Shaping a nanobody against a sulfur carrier protein

A phenylalanine sits just ahead of the glycine-rich tail of the sulfur carrier protein from Sulfobacillus thermosulfidooxidans. Together with hydrophobic side chains on the neighboring strands, its ring formed the patch that the nanobody in this design run covered.

The target sequence: MRLIINGEPRDLPNVRTVKEMLDVLGVDHQTVAVMVNGEIIGRTDFDQAQVQESHTVEIVRFVGGG

The starting nanobody: EVQLVESGGGLVQPGGSLRLSCAASGRSDGVLIYGWFRQAPGQEREFVALIARRSGSTDYSDSAKGRFTISRDNAKNTVYLQMNSLKPEDTGVYFCAALGAMDTGLDYWGQGTQVTVSS

Predicted starting complex, target first:
């Protein structure tokens, strides 16, 4: 599956949900907000909210750091 | 680039209401989300509510759902948090934030406004 994540194309195999996407990217889901096509995905929905081919995803941190 | 000034905090009885305001000034280039966060003494800062800058899409923490409403007045460049049915557990310093994509390191924070819910 190809997603546009923070403006960059990424190929992420075997990803269906926002939570799976974050896990593959190594991002702690408790530290970020996620938008898909401009809409905030509620963190209680990460396990069920799906991402699809060519979706635009923005990952926004709550706390500084890298 | 973005300056944030919170106001509207104060002392309120349990069950009461407060409306917090966050006046944003400066250039919002790269800001994706405005949010309200809070920190009680001895606790880590926690997310309360988020609003997407462009779409107006919102999300709330479990503790805020059904009681708090985040909104934004684009003409005044101001973000609001309407807090209803306040509980002593809501006591803390409330911070407004303007946040960008994780890889940019962009985040702006206000100085905070104190909310105290007590008899």
């Amino acid at each position: 599956m190809r997603l546009i994540i923070n403006g960059e194309p990424r190929d992420l195999p075997n990803v269906r949900t926002v939570k799976e996407m974050l896990d593959v990217l190594g991002v702690d889901h408790q530290t970020v907000a996620v938008m898909v096509n401009g809409e905030i995905i509620g963190r209680t929905d990460f396990d069920q909210a799906q991402v699809q081919e060519s979706h635009t995803v923005e990952i926004v941190r709550f706390v500084g750091g890298g | 680039e973005v300056q944030l000034v919170e106001s509207g905090g104060g002392l309120v009885q349990p069950g009461g209401s407060l409306r917090l305001s966050c006046a944003a000034s400066g250039r919002s280039d790269g800001v994706l989300i405005y949010g309200w966060f809070r920190q009680a003494p001895g606790q880590e800062r926690e997310f309360v509510a988020l609003i997407a800058r462009r779409s107006g899409s919102t999300d709330y923490s479990d503790s805020a759902k059904g009681r708090f409403t985040i909104s934004r007045d684009n003409a005044k460049n101001t973000v609001y948090l309407q807090m209803n049915s306040l509980k002593p557990e809501d006591t803390g310093v409330y911070f407004c934030a303007a946040l960008g994509a994780m890889d940019t390191g962009l985040d702006y924070w206000g100085q905070g406004t104190q909310v105290t819910v007590s008899s």

Every structure and outcome here was computed, and binding was never measured. Residues are numbered sequentially along each chain, not by an antibody scheme.

At the start, the nanobody's framework residues Phe37 and Phe47 met that ring, the target's Phe62. Of its three binding loops, CDR1 covered target Met35 and Val60, CDR2 followed target Gly38 to Ile40, and CDR3 lay against the strand carrying target Ile59. Each candidate carried substitutions in the best nanobody so far, the incumbent, and they were kept only if the candidate replaced it.

The first candidate combined Leu50→Met and Leu106→Tyr. Leu50, in CDR2, rested on target Phe62, while Leu106, in CDR3, had no steady partner. The pair was predicted to be neutral, and the incumbent stayed. Met50 added target Ala33 and Ile40, but binder Ile33 and Asp59 let go of Ile40, so gains and losses may have cancelled. Tyr106 found no steady contact.

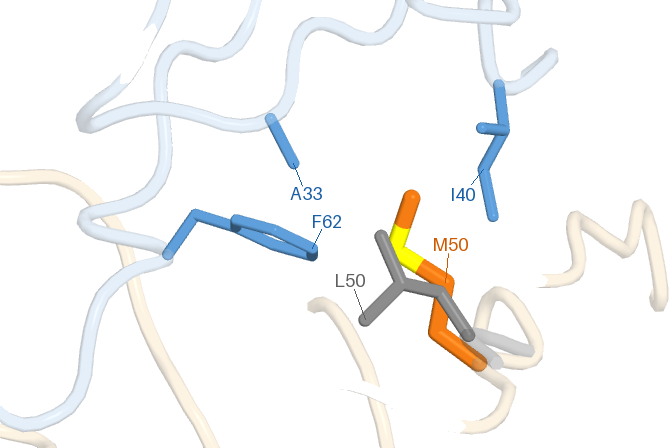
Leu50→Met beside target Ala33, Ile40 and Phe62, with the old side chain gray, the new one orange and the target's residues blue. Here and below, any dashes link polar atoms that lie close in one sampled model; the text follows the consensus of the predictions, so the two can differ.

Next came Ser57→Leu, Gly100→Met and Gly105→Glu. Ser57, in CDR2, hydrogen-bonded to target Glu39 and the backbone of Ile40, and both CDR3 glycines grazed target Arg61. The calculation strongly disfavored this candidate. No reliable pose emerged; leucine's lack of a hydroxyl could be responsible, as could the loss of two flexible glycines.

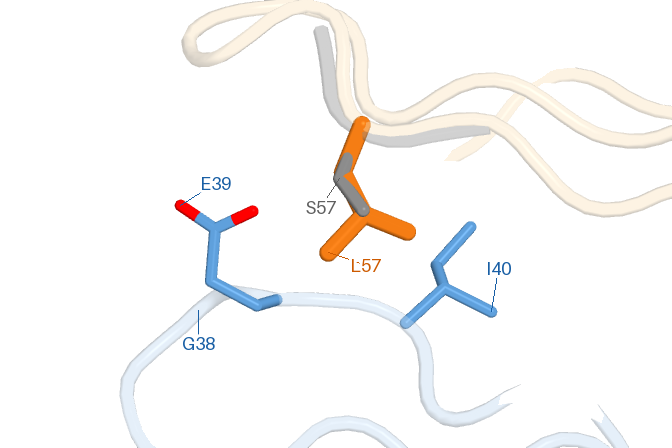
Ser57→Leu, laid onto the incumbent's pose, with target Gly38, Glu39 and Ile40.

Leu50→Tyr and Asp59→Glu changed CDR2 residues that touched target Phe62 and Ile40, respectively. The result was inferior by the score. Tyr50 added target Ala33, and Glu59 reached target Gly42 and hydrogen-bonded to the Arg43 backbone, while binder Ile33 lost target Ile40. These contacts do not readily explain the decline.

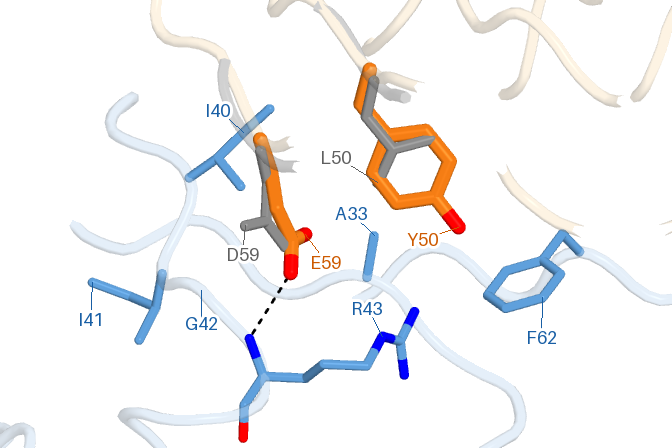
Asp59→Glu and Leu50→Tyr with target Ala33, Ile40, Gly42, Arg43 and Phe62.

Leu50→Tyr returned with Ala101→Leu and Met102→Phe in CDR3. Ala101 only brushed the target, whereas Met102 lay against target Val27, Ile59 and Arg61 and shared a backbone hydrogen bond with Ile59. The set was predicted to destabilize the complex. Leu101 gained target Asn6 and Glu58, but Phe102 kept only Arg61, and binder Tyr50 and Phe47 both lost target Phe62. The rigid new rings may have fitted poorly.

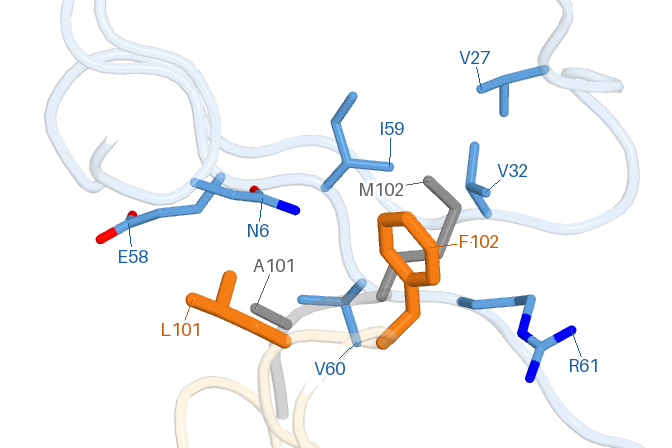
Met102→Phe and Ala101→Leu with target Asn6, Val27, Glu58, Ile59 and Arg61.

Another candidate joined Met102→Phe to Ile33→Phe and Ser55→Tyr. Ile33, in CDR1, sat on target Met35, Ile40 and Val60, and Ser55, in CDR2, hydrogen-bonded to the backbone of target Gly38. This was far inferior by the score. With no dependable pose to inspect, crowding by three aromatic rings is only a guess.

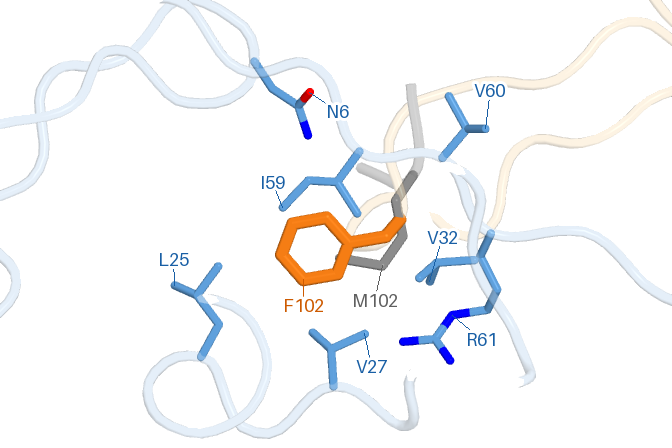
Met102→Phe with target Val27, Ile59, Val60 and Arg61.

Leu32→Val, Ala101→Arg and Asp107→Glu followed. Leu32, in CDR1, touched target Met35, Glu58 and Val60; in CDR3, Ala101 skimmed the surface and Asp107 had no lasting contact. The calculation favored the trio, which became the incumbent. Arg101 lay against target Asn6 and Glu58, Glu107 reached target Val63, and binder Asp103 met Asn6, although Val32 kept only Met35 and Met102 lost Val27. Longer CDR3 side chains plausibly covered more surface, but no single substitution can take the credit.

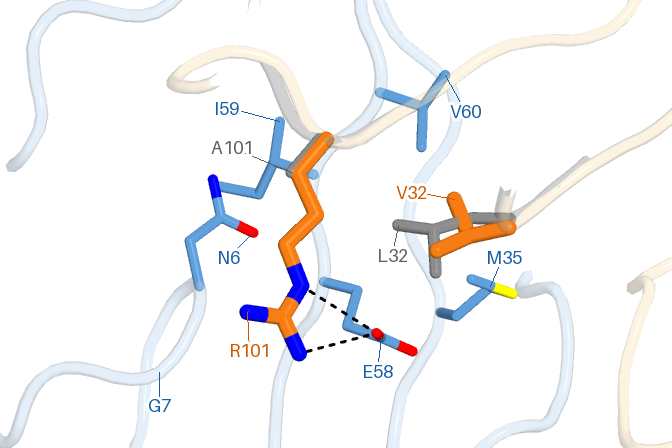
Ala101→Arg and Leu32→Val with target Asn6, Met35, Glu58 and Val60.

On this new background came Gly56→Thr, Arg101→Pro and Met102→Ile. Gly56, in CDR2, had no steady partner, Arg101 touched target Asn6 and Glu58, and Met102 held target Ile59 and Arg61. The combination was predicted to be deleterious. Thr56 stayed unengaged and Ile102 preserved methionine's contacts, but Pro101 lost Glu58 and binder Glu107 left target Val63, perhaps because proline constrained the loop.

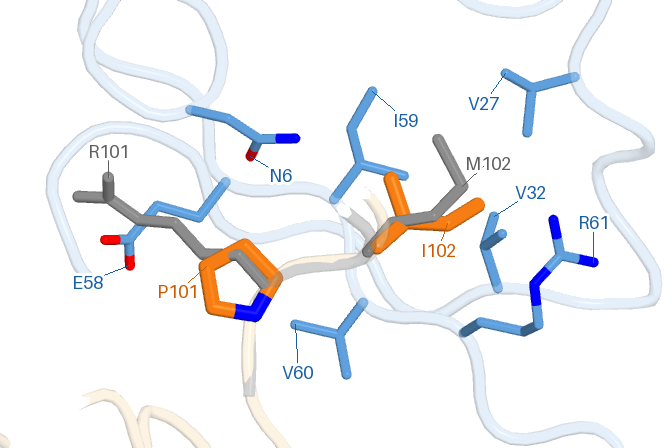
Met102→Ile and Arg101→Pro with target Asn6, Glu58, Ile59 and Arg61.

Ser57→Met, Thr58→Ile and Met102→Leu replaced the serine bonded to target Glu39 and Ile40, a neighbor that grazed Ile40, and the methionine on target Ile59. They were predicted to destabilize the complex greatly. The nanobody could not be placed with confidence, possibly for want of the serine's hydrogen bonds.

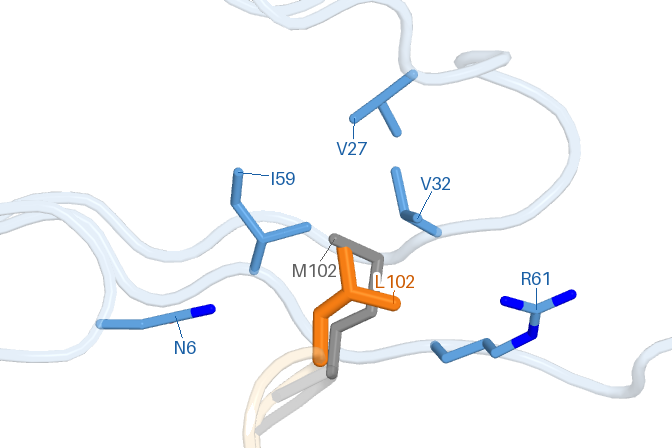
Met102→Leu with target Val27, Ile59 and Arg61.

Ser57→Asn and Thr58→Trp revisited that CDR2 pair, alongside Glu107→Trp at the contact with target Val63. By the score, this candidate was much inferior. The pose shifted: Asn57 touched target Glu39 and Ile40 without hydrogen bonds, Trp58 hardly engaged, and Trp107 moved to target Val60. Binder Asp59 gained a salt bridge to target Arg43, but Ser55 lost its bond to Gly38, suggesting that the original hydrogen bonds mattered more.

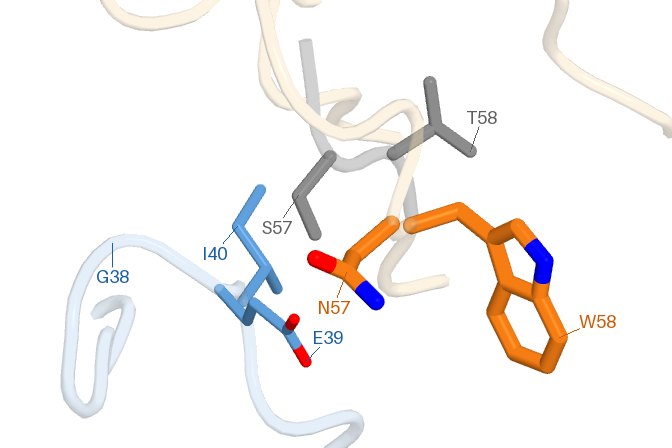
Ser57→Asn and Thr58→Trp with target Gly38, Glu39 and Ile40.

The next candidate carried Ile33→Arg, Ser55→Asn and Arg101→Thr. Ile33 had covered target Met35 and Val60, Ser55 had bonded to Gly38, and Arg101 had touched Asn6 and Glu58. It was heavily disfavored by the calculation and gave no trustworthy pose. Placing a charge on a hydrophobic patch is one plausible cause.

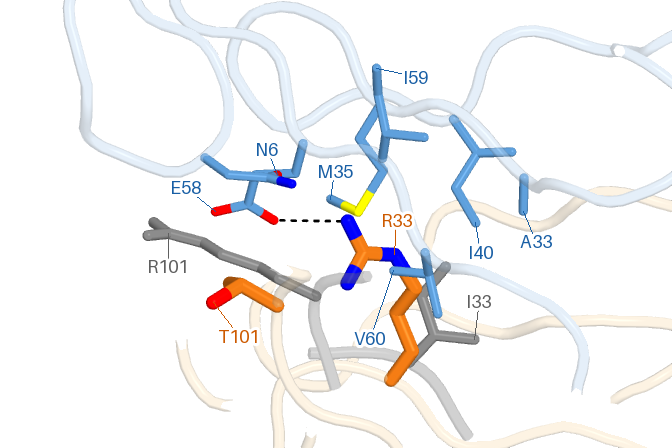
Ile33→Arg and Arg101→Thr with target Asn6, Met35, Glu58 and Val60.

Val32→Asn, Leu50→Met and Leu99→Gln were then combined. Binder Val32 touched target Met35, Leu50 touched Phe62, and Leu99, in CDR3, spanned Val60 and Phe62. The predicted effect was deleterious. Asn32 added target Val60 and Met50 again added Ala33 and Ile40, but Gln99 lost Val60, and CDR3 contacts with target Asn6 and Val63 dropped away. Polar amides may suit this greasy surface poorly, even with a new backbone bond from binder Gly100 to target Arg61.

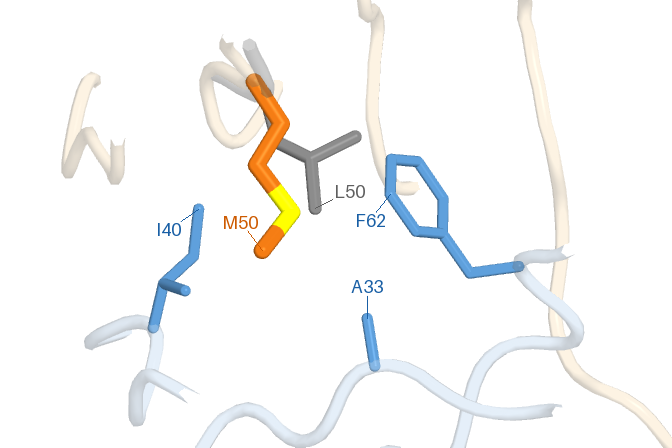
Leu50→Met with target Ala33, Ile40 and Phe62.

Ser57→Gly, Leu99→Tyr and Asp103→Ile altered residues that touched, in turn, target Glu39 and Ile40, Val60 and Phe62, and Asn6. A large destabilization was predicted. Gly57 and Ile103 made only glancing contact, Tyr99 kept just Val60, and binder Met102 lost its backbone bond to target Ile59. Two loops appeared to loosen at once.

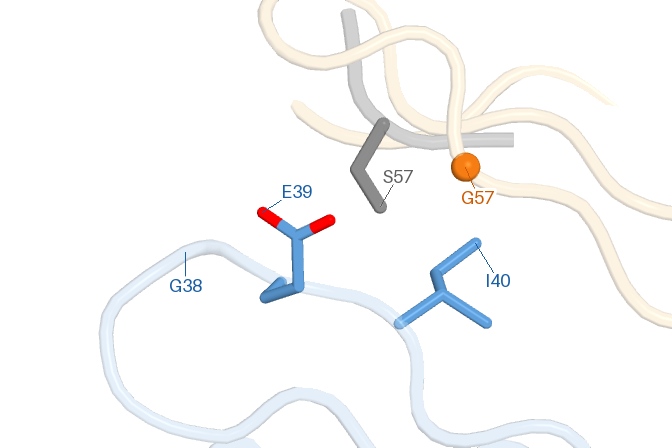
Ser57→Gly with target Gly38, Glu39 and Ile40.

Leu50→Gly and Leu99→Arg changed both leucines on target Phe62. The calculation disfavored the pair. Arg99 still lay across target Val60 and Phe62, but Gly50 lost the ring, and CDR3 gave up contacts with target Asn6, Glu58 and Val63. A gap beside the ring and a charge against it could each have contributed.

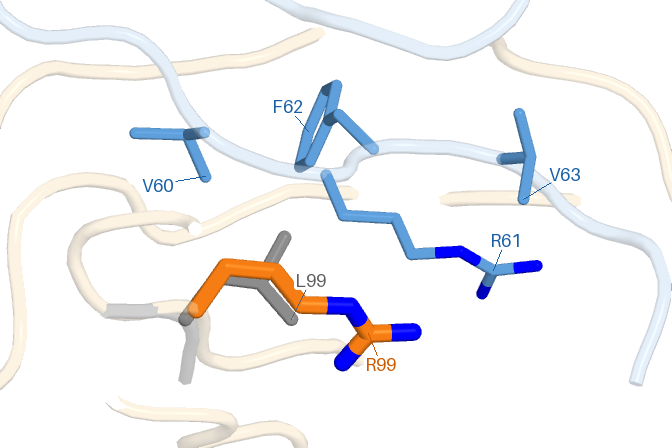
Leu99→Arg with target Val60, Arg61, Phe62 and Val63.

Leu50→His and Leu99→Val varied the same leucines, together with Ser55→Thr at the bond to target Gly38. This candidate proved inferior by the score. His50 kept target Phe62 and Thr55 kept the hydrogen bond, but Val99 reached only Val60, and binder Arg101 lost target Glu58. Valine may have been too short to span the patch.

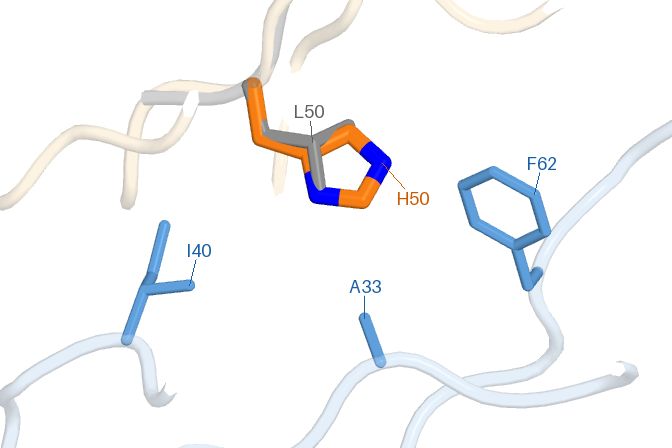
Leu50→His with target Ala33, Ile40 and Phe62.

In CDR2, Ala52→Asn and Ser57→Ala replaced a methyl group resting on target Ile40 and the hydroxyl beside Glu39. They were predicted to be strongly deleterious. The pose was too uncertain to interpret, though added bulk and missing hydrogen bonds are both possible causes.

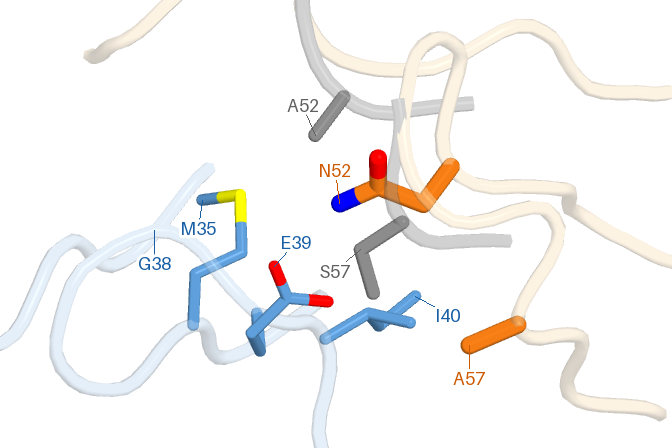
Ala52→Asn and Ser57→Ala with target Met35, Gly38, Glu39 and Ile40.

Arg101→Phe and Met102→Ile changed the CDR3 residue on target Asn6 and Glu58 and its neighbor on Ile59 and Arg61. Predicted to stabilize the complex, this candidate became the incumbent. Phe101 retained both partners, while Ile102 kept its backbone bond and added target Val60. Binder Val32 moved from target Met35 to Val60, and Phe47 left Phe62. Snugger CDR3 packing may explain the gain, although Ile102 had also appeared in a losing candidate, so the credit belongs to the pair.

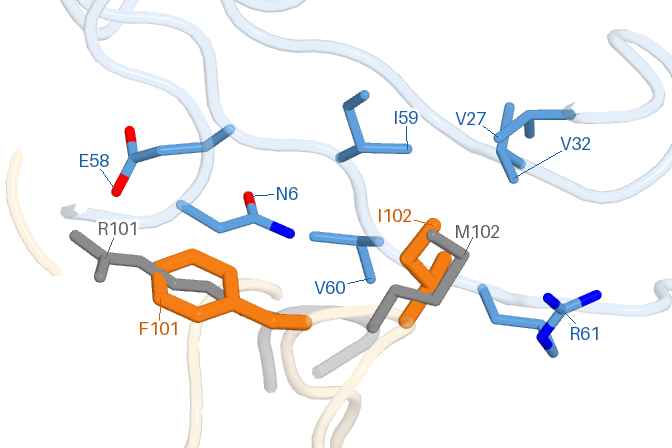
Met102→Ile and Arg101→Phe with target Asn6, Glu58, Ile59, Val60 and Arg61.

Arg54→Met, Leu99→Asn and Asp103→Trp were made on that design. Arg54, in CDR2, had no steady contact, Leu99 bridged target Val60 and Phe62, and Asp103 hydrogen-bonded to target Asn6. The calculation disfavored them. Met54 remained unengaged, Asn99 traded its hydrophobic partners for target Arg61 and a bond to its backbone, and Trp103 only grazed the surface. The new bond apparently did not repay the losses.

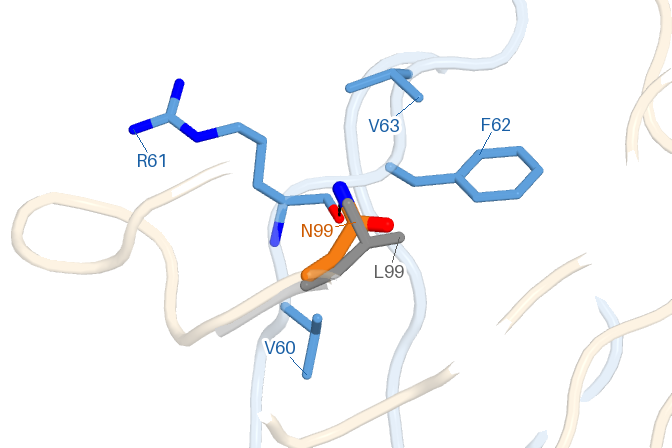
Leu99→Asn with target Val60, Arg61, Phe62 and Val63.

The best design overall carried Leu32→Val, Ala101→Phe, Met102→Ile and Asp107→Glu. It was superior to the start by the score, and its interface was predicted with moderate confidence.

Its sequence: EVQLVESGGGLVQPGGSLRLSCAASGRSDGVVIYGWFRQAPGQEREFVALIARRSGSTDYSDSAKGRFTISRDNAKNTVYLQMNSLKPEDTGVYFCAALGFIDTGLEYWGQGTQVTVSS

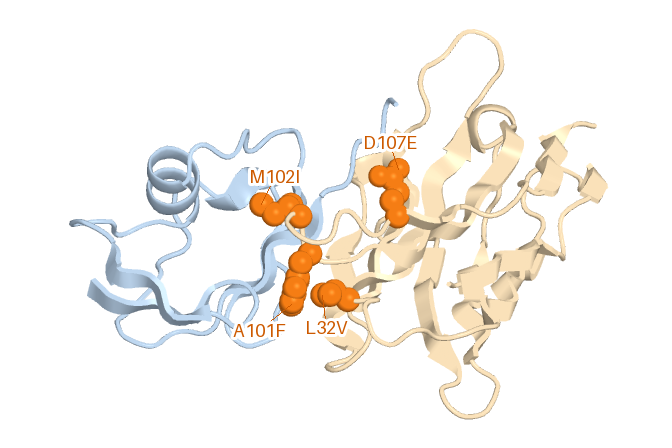
The final complex, with the target pale blue, the nanobody pale orange and the side chains that differ from the start as orange spheres.

For this target, the predictions favored a hydrophobic center, with binder Ile33, Phe37, Leu50 and Leu99 covering target Met35, Val60 and Phe62. Methionine was tolerated at binder position 50 in one combination, but every candidate that replaced Leu99 lost ground. In CDR3, they favored Phe101 against target Asn6 and Glu58, paired with an aliphatic Ile102 that preserved the backbone bond to target Ile59.

Along target Gly38 to Ile40, the predictions favored small binder residues: Ala52 for packing, and Ser55 and Ser57 for hydrogen bonds. Every candidate lacking Ser57 fared far worse. Because substitutions always came in groups, these lessons remain inferences, but the calculations argue against removing that serine, putting polar or charged groups on the hydrophobic center, and placing aromatic rings at binder positions 33, 50 or 102.